# Side-chain swaps in a nanobody against a BON domain protein

The target, a BON domain-containing protein from a Planctomycetales bacterium: MSRMPAVTARPNVDRPHAPYHDSPTTNGTVERIAEQAEKNLRDSPYLVLRNVLCDFDGHVLTLRGRLPSFHMKQVAQTIVGNLEAVQRVDNRIEVHSCH

The starting nanobody: QVQLQESGGGLVQAGGSLRLSCAASGNTFNIDFMGWYRQAPGKERELVASISSEGYTVYADSVKGRFTISRDNAKNTVYLQMNSLKPEDTAVYYCAAEVPLSGGGDDPYGDYTEYWGQGTQVTVSS

Computed backbone of the complex, before any changes:
């Protein structure tokens, strides 16, 4: 149910002037957005952000993992939210604080 | 324990400037992050800016280019210079500090204790 059909979404091949895509099937630059988001988090000086995993569906970037504070969760969202291709961030990081 | 005291809030006209200060006292030995959040009535508290003990900064997109966070580690004080203020910046601004519980910042799963100030009102009139 949650699987997208593999590559059955195509560019609008039936329209000679179709300037956009309805599906996330794209060239390699878009497919690397999740990798770039994870790289930006790893390159930050906040070691705990290296534990955050990113998944991108072409429109929404989803963040998962565990962080020790609400502050670090918001920092992660801010870092990845600056990526040009990201329309929305779905922040599913769990916050585990001792207090 | 750490206590945080904000100052510098007030009423200012749109386009004006304010500088917020937040001084930490108590057991300030291991404060790692300091920063500013804000909360307008009926809205959730949102991150405005933060700064690490090593000087790395993060800003919300809505304040980039207008606000600057800085930190004086010797005084355990963080500052927020707020320029080109807009009515949308009206909120209670809270200082926050985070102290690692396990003796350092090199543990990627390390726990933190969060401390909050009482808040300072910033009101930007049109």
């Amino acid at each position: 149910m949650s699987r997208m059909p593999a590559v059955t979404a195509r560019p609008n091949v039936d329209r000679p002037h179709a300037p956009y895509h309805d599906s996330p099937t794209t060239n390699g630059t878009v497919e690397r957005i999740a990798e770039q988001a994870e790289k930006n988090l790893r390159d930050s000086p906040y070691l705990v952000l290296r534990n955050v995993l990113c998944d991108f569906d072409g429109h929404v970037l989803t963040l998962r993992g565990r962080l020790p504070s609400f502050h670090m969760k918001q920092v992660a969202q801010t870092i990845v939210g600056n990526l040009e291709a990201v329309q929305r961030v779905d922040n599913r990081i769990e916050v585990h604080s001792c207090h | 324990q750490v206590q945080l005291q904000e100052s510098g809030g007030g009423l200012v006209q749109a386009g004006g400037s304010l500088r917020l200060s937040c001084a930490a006292s108590g057991n300030t030995f291991n404060i790692d992050f300091m920063g500013w959040y804000r909360q307008a009535p009926g809205k959730e508290r949102e991150l405005v800016a933060s700064i690490s003990s090593e000087g790395y900064t993060v800003y919300a997109d809505s304040v980039k280019g207008r606000f600057t966070i800085s930190r004086d580690n010797a005084k355990n004080t963080v500052y927020l210079q707020m320029n080109s203020l807009k009515p949308e910046d009206t909120a209670v601004y809270y200082c926050a500090a985070e102290v690692p519980l396990s003796g350092g910042g090199d543990d990627p799963y390390g726990d933190y204790t969060e401390y909050w100030g009482q808040g300072t009102q910033v009101t930007v009139s049109s």

The target site includes the loop at Ser44 to Tyr46, helical Leu47 to Asn51, Pro68, Ser69, the helix from Phe70 to Asn82, and Cys98. Numbering is sequential along each chain, without an antibody scheme. All structures and outcomes here are computed, not measured in a laboratory.

Each round swaps nanobody residues in the parent sequence, the best design so far. The start has no reliable modelled pose.

## Round 1: Y109F, Y112F, E114W

Problem: Are Y109F, Y112F and E114W an upgrade?

Solution: No, a predicted downgrade. CDR3 loses two hydroxyls and a charge. The pose remains uncertain, so contacts cannot explain the result.

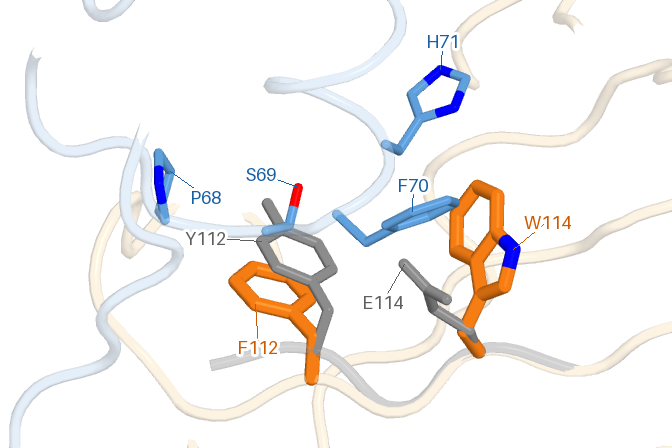
Y112F and E114W with target Pro68 to His71; old side chains are gray, new ones orange and target residues blue. Dashes in these pictures mark polar contacts in a single prediction; the text counts only contacts that most of the models share.

## Round 2: S52R, E98L, D111S

Problem: How do S52R, E98L and D111S affect the bound state?

Solution: It is predicted to be destabilised. CDR2 gains a positive charge and CDR3 loses two acids, again without a dependable pose to interpret.

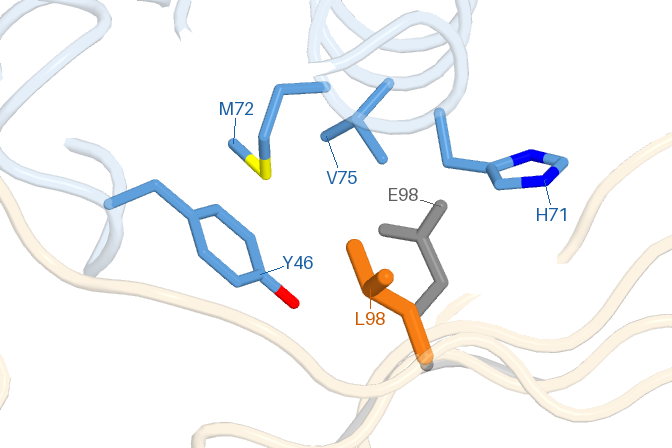
E98L with target Tyr46, His71, Met72 and Val75.

## Round 3: D111E

Problem: Does the D111E variant bind more tightly?

Solution: Yes, far more tightly in the prediction, and it becomes the parent sequence. The CDR3 acid grows by one methylene, and a credible pose appears. Glu111 only grazes target Cys98, too little to explain the gain.

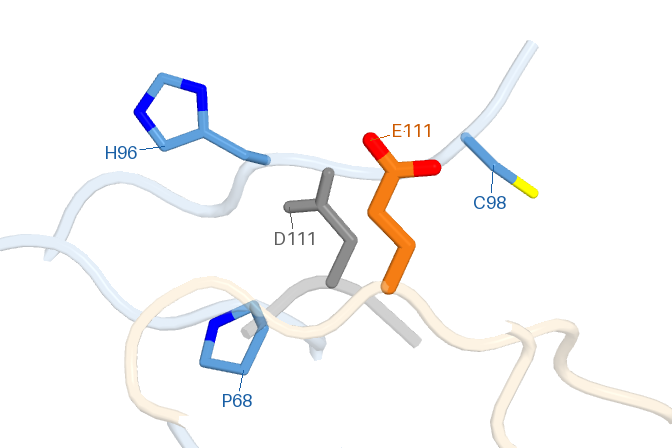
D111E with target Pro68, His96 and Cys98.

## Round 4: F33M, Y56H, V58I, Y112N

Problem: Do F33M, Y56H, V58I and Y112N make a better binder?

Solution: No, it is predicted to be on par, so the parent sequence stays. Met33 in CDR1 loses target Met72, and His56 in CDR2 loses target Tyr46. Ile58 extends from target Thr78 to Tyr46 and Ile79, while Asn112 adds a backbone hydrogen bond with target Pro68. Gains and losses may cancel.

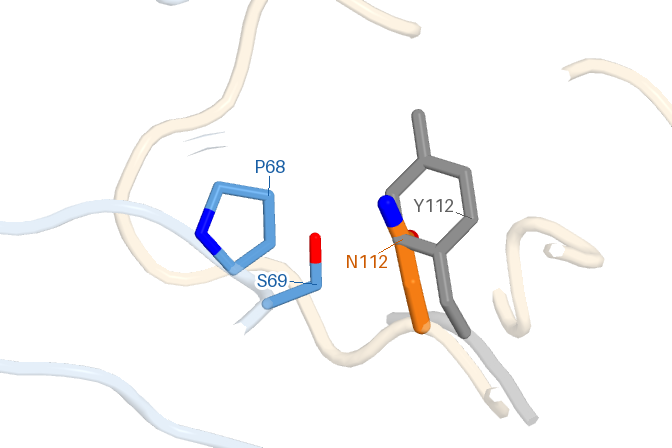
Y112N with target Pro68 and Ser69.

## Round 5: E98L

Problem: Would I regret ordering E98L?

Solution: Probably; predicted binding gets far worse. Glu98 in CDR3 hydrogen-bonds to target Ser69 and the His71 backbone. Leucine's side chain can do neither, which likely explains why the pose becomes unreliable.

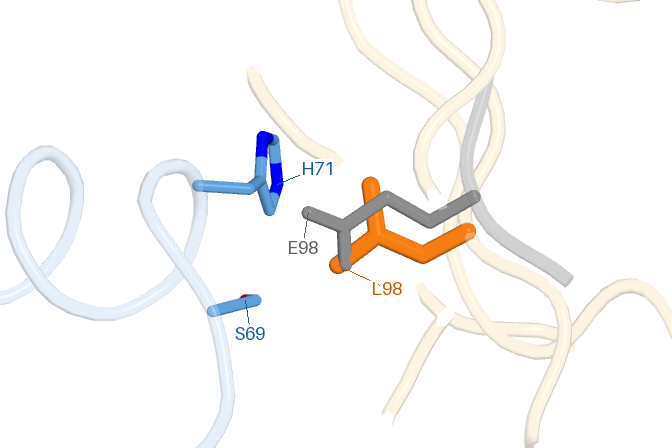
E98L with target Ser69 and His71.

## Round 6: V58I, D106S, D107P

Problem: Are V58I, D106S and D107P an upgrade?

Solution: No, a large predicted downgrade, with no trustworthy pose. In the parent sequence, Asp106 rests on target Leu47, and Asp107 brushes target Val48 and Pro68. Ile58 is tolerated in round 4, so suspicion falls on the CDR3 pair, where proline may constrain the loop.

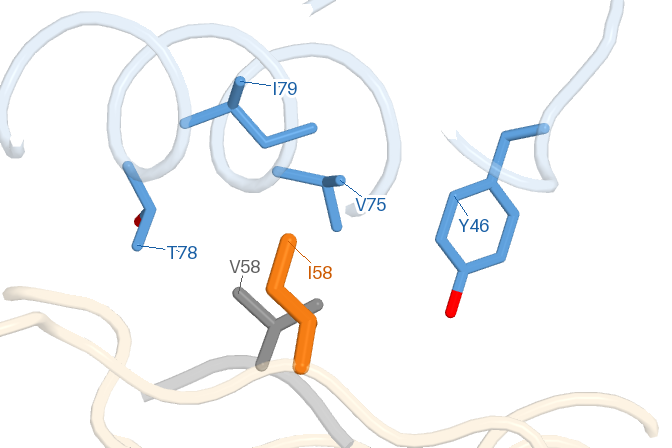
V58I with target Tyr46, Val75, Thr78 and Ile79.

## Round 7: S50M, Y56I, D107I

Problem: What do S50M, Y56I and D107I do to the bound state?

Solution: It is predicted to be greatly destabilised, leaving the pose unresolved. Ser50 in CDR2 skims target His71 and Val75, where methionine may not fit. The Tyr56 ring, lying on target Pro45 and Tyr46, also goes, so no single cause is clear.

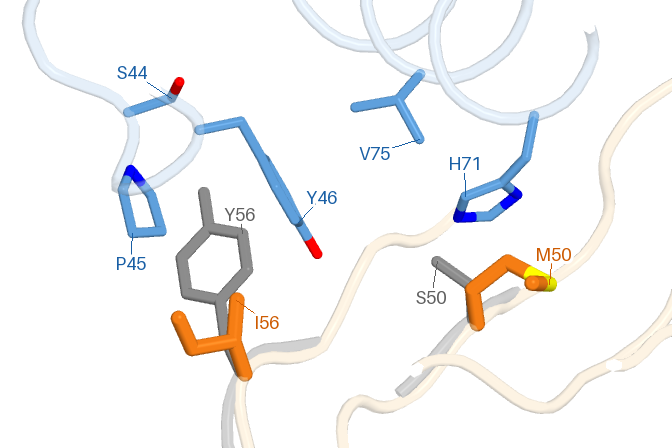
Y56I and S50M, overlaid on the earlier pose, with target Ser44 to Tyr46, His71 and Val75.

## Round 8: D106W

Problem: Does D106W tighten binding?

Solution: No, predicted binding is looser. Asp106 touches target Leu47, whereas tryptophan reaches target Val48, Pro68 and Met72. Broader hydrophobic contact brings no benefit here, for reasons the contacts leave open.

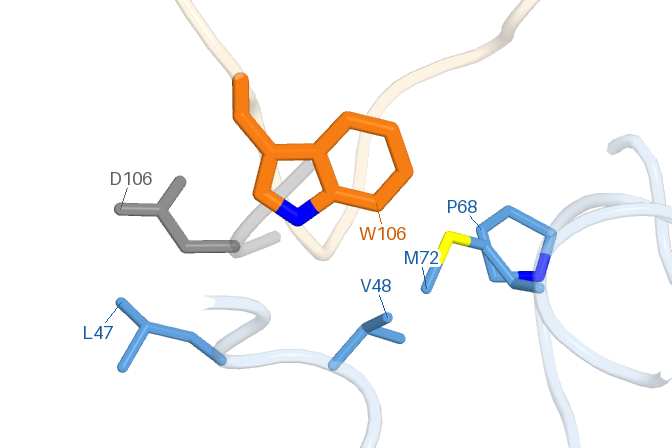
D106W with target Leu47, Val48, Pro68 and Met72.

## Round 9: G110P

Problem: Could you check whether G110P gives a better binder?

Solution: It gives a far poorer one, as modelled, with no settled pose. Gly110 hardly meets target Pro68, so CDR3 may need a backbone shape that glycine allows and proline forbids.

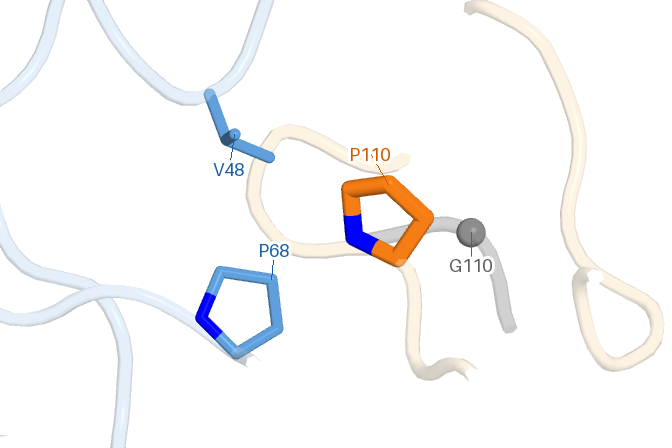
G110P with target Val48 and Pro68.

## Round 10: F29S

Problem: Is F29S an order I'd regret?

Solution: Probably; expected binding falls sharply and the pose becomes doubtful. Phe29 in CDR1 has no lasting target contact, so its ring may instead support the nanobody's own loops.

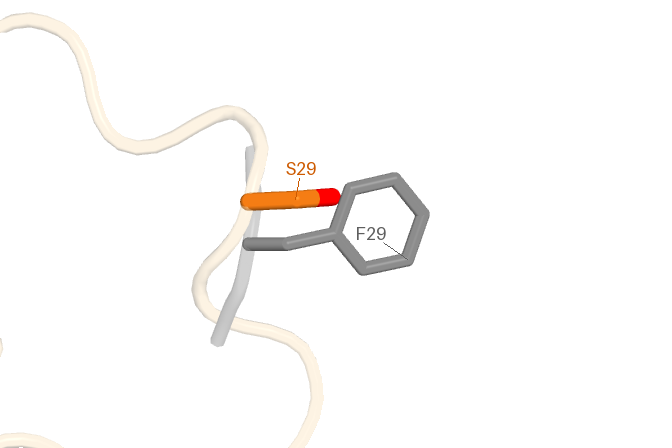
F29S, with no target residue close enough to draw.

## Round 11: F33I, L101V, P108N

Problem: Do F33I, L101V and P108N amount to an upgrade?

Solution: No, a predicted downgrade. Ile33 keeps target Tyr46 and His71 but loses Met72. Val101 retains target Cys98, while Asn108 only brushes target Val48, which proline packs against. Thinner hydrophobic packing may be the shared cost.

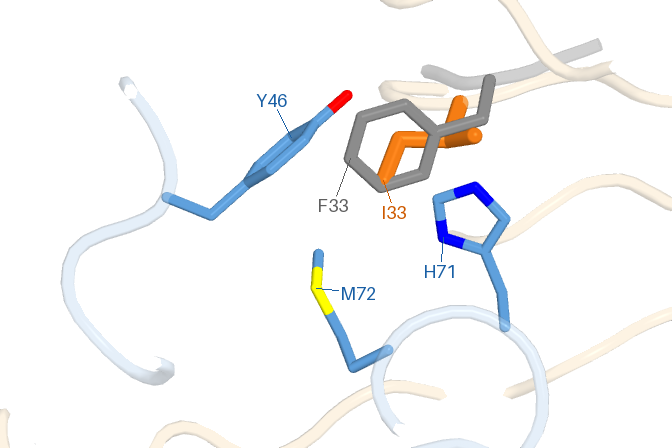
F33I with target Tyr46, His71 and Met72.

## Round 12: P108A

Problem: How does P108A affect the bound state?

Solution: The model has it destabilised. Alanine loses proline's contact with target Val48, the pose shifts, and Asp106 leaves target Leu47. The proline ring probably supplies both packing and CDR3 stiffness.

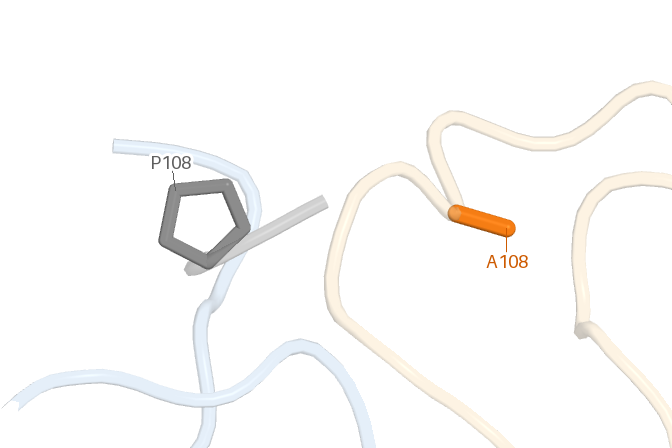
P108A, with no target residue near enough to show.

## Round 13: F33L, P108L, Y112F, T113S

Problem: Do F33L, P108L, Y112F and T113S tighten binding?

Solution: No, they are predicted to loosen it. In a shifted pose, Leu33 loses target Met72, Leu108 moves from target Val48 to Leu47, Phe112 loses target Ser69, and Ser113 leaves target Cys98. Glu98 also drops its bond to the target His71 backbone. No swap can be singled out, though replacing Pro108 again accompanies a decline.

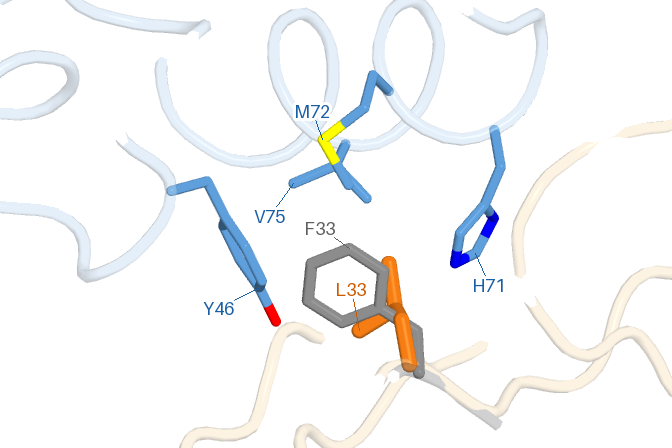
F33L with target Tyr46, His71, Met72 and Val75.

## Round 14: Y56Q, Y59K, Y112H, E114R

Problem: Do Y56Q, Y59K, Y112H and E114R produce a better binder?

Solution: No, a far poorer one by prediction, lacking a convincing pose. Three tyrosines at the interface go. Glu114 in CDR3 accepts hydrogen bonds from the backbone of target Phe70 and His71, which arginine's side chain cannot do, making the charge reversal a plausible contributor.

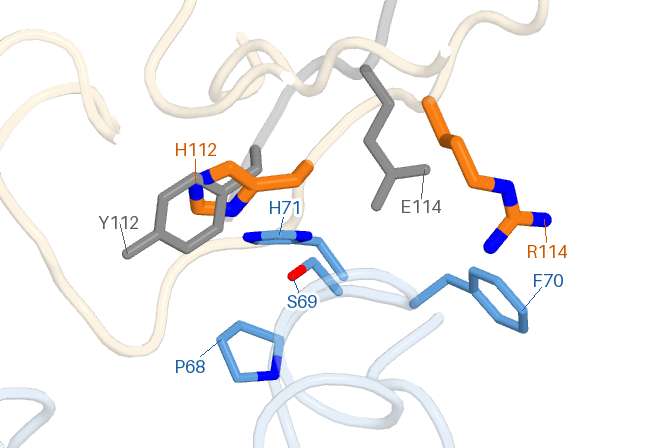
Y112H and E114R with target Pro68 to His71.

## Round 15: G105L, D107W, Y112M

Problem: Would I regret ordering G105L, D107W and Y112M?

Solution: Probably; computed binding gets worse. The pose shifts as Trp107 spreads over target Val48 and Arg66 to Pro68. Leu105 finds no steady partner, and Met112 gives up tyrosine's packing on target Pro68 and Ser69 for glancing contacts. The new bulk may displace CDR3.

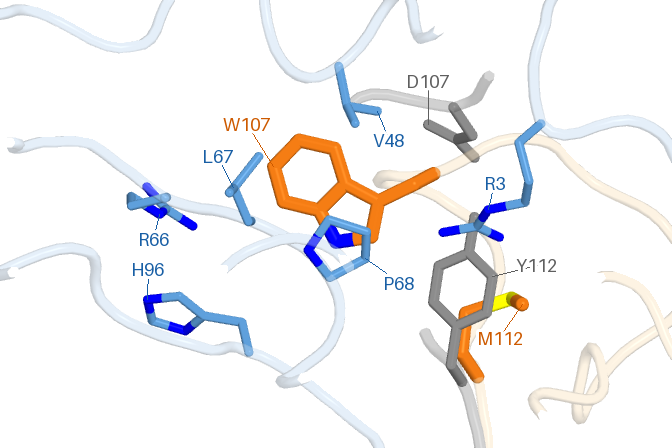
D107W and Y112M with target Arg3, Val48, Arg66 to Pro68 and His96.

## Round 16: Y56S, E98D, L101G, E114D

Problem: Are Y56S, E98D, L101G and E114D an upgrade?

Solution: Yes, a predicted upgrade, and all four enter the parent sequence. Asp98 keeps the hydrogen bond to target Ser69, though not to His71, and Asp114 keeps those to the target Phe70 and His71 backbone. Ser56 loses target Tyr46 and Gly101 loses target Cys98, but Tyr37 now meets target His71 and Ser50 bonds to target Tyr46. Shorter side chains may let the nanobody sit closer, though none is tested alone.

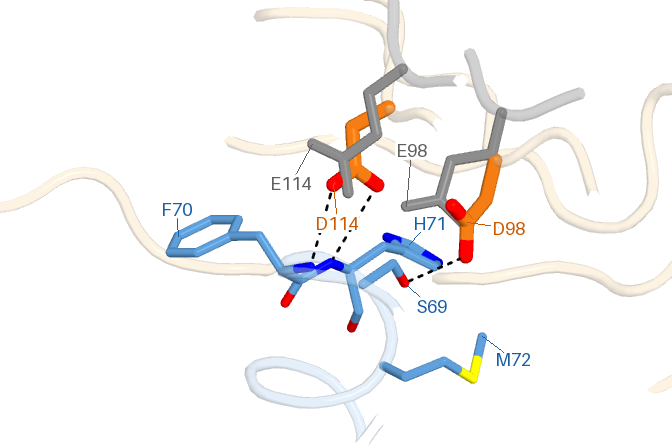
E114D and E98D with target Ser69 to Met72.

## Round 17: G35L, S50H, D107Q

Problem: How do G35L, S50H and D107Q change the bound state?

Solution: It is predicted to be strongly destabilised, with no dependable pose. Gly35 in CDR1 grazes target His71, and Ser50 hydrogen-bonds to target Tyr46 and His71. Larger residues may crowd this spot, while Asp107 has no steady contact to lose.

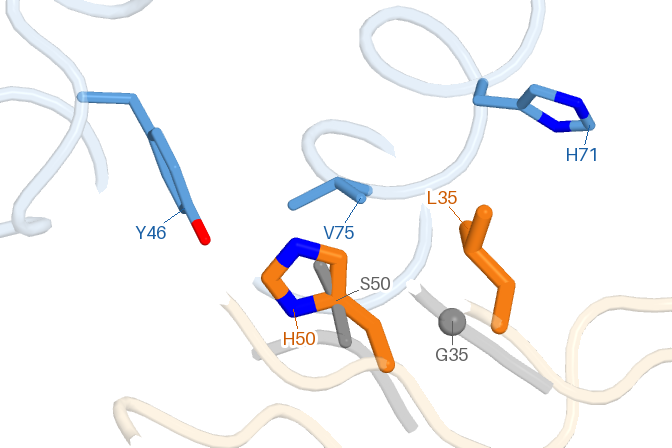
S50H and G35L with target Tyr46, His71 and Val75.

## Round 18: F33M, S56W, G101I

Problem: Does the F33M, S56W and G101I variant bind more tightly?

Solution: Yes, far more tightly as modelled, and all three are kept. In a shifted pose, Trp56 covers target Ser44 to Tyr46, Val75 and Ile79, where serine meets only Pro45. Met33 retains phenylalanine's partners and adds target Val75, Asp32 bonds to target Tyr46, and Ile101 makes no lasting contact. The broad indole plausibly suits this largely hydrophobic patch, but its contribution is not isolated.

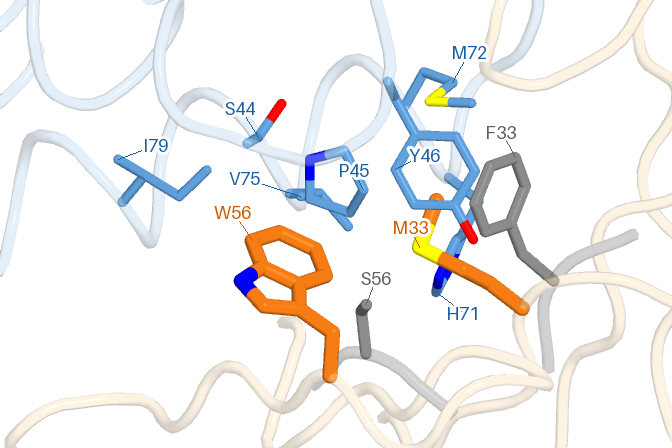
S56W and F33M with target Ser44 to Tyr46, His71, Met72, Val75 and Ile79.

## The resulting design

The best design overall carries F33M, Y56W, E98D, L101I, D111E and E114D. It has a confidently modelled interface and is predicted to bind far better than the start.

Its sequence: QVQLQESGGGLVQAGGSLRLSCAASGNTFNIDMMGWYRQAPGKERELVASISSEGWTVYADSVKGRFTISRDNAKNTVYLQMNSLKPEDTAVYYCAADVPISGGGDDPYGEYTDYWGQGTQVTVSS

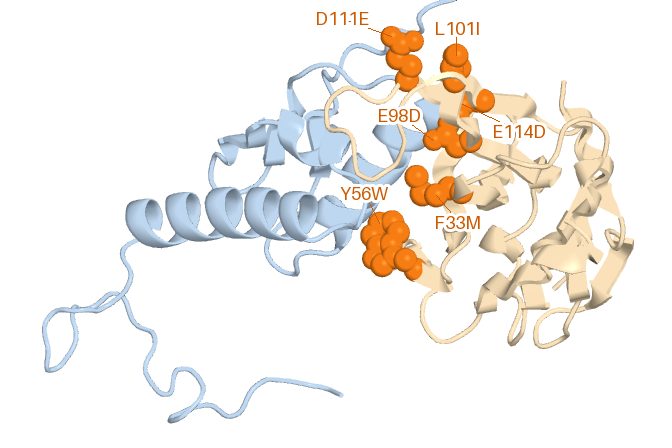
The final complex, with the target pale blue, the nanobody pale orange and side chains differing from the start as orange spheres.

## What the target wants

The predictions favor short acids at nanobody positions 98 and 114, bonding to target Ser69 and the backbone of Phe70 and His71. They also favor hydrophobic cover from Met33, Trp56 and Val58 across target Tyr46 and the helix face bearing Val75 and Ile79. Framework Tyr37, Leu47 and Trp116 pack along the same helix, and Tyr112 rests on target Pro68 and Met72.

Phe29, Pro108, Gly110 and Glu111 appear worth keeping, perhaps for loop shape. The predictions disfavor removing the acid at 98 and placing tryptophan at 106. More tentatively, since these swaps come in groups, they argue against reversing the charge at 114, enlarging Gly35 or Ser50, and adding bulk at 105 or 107.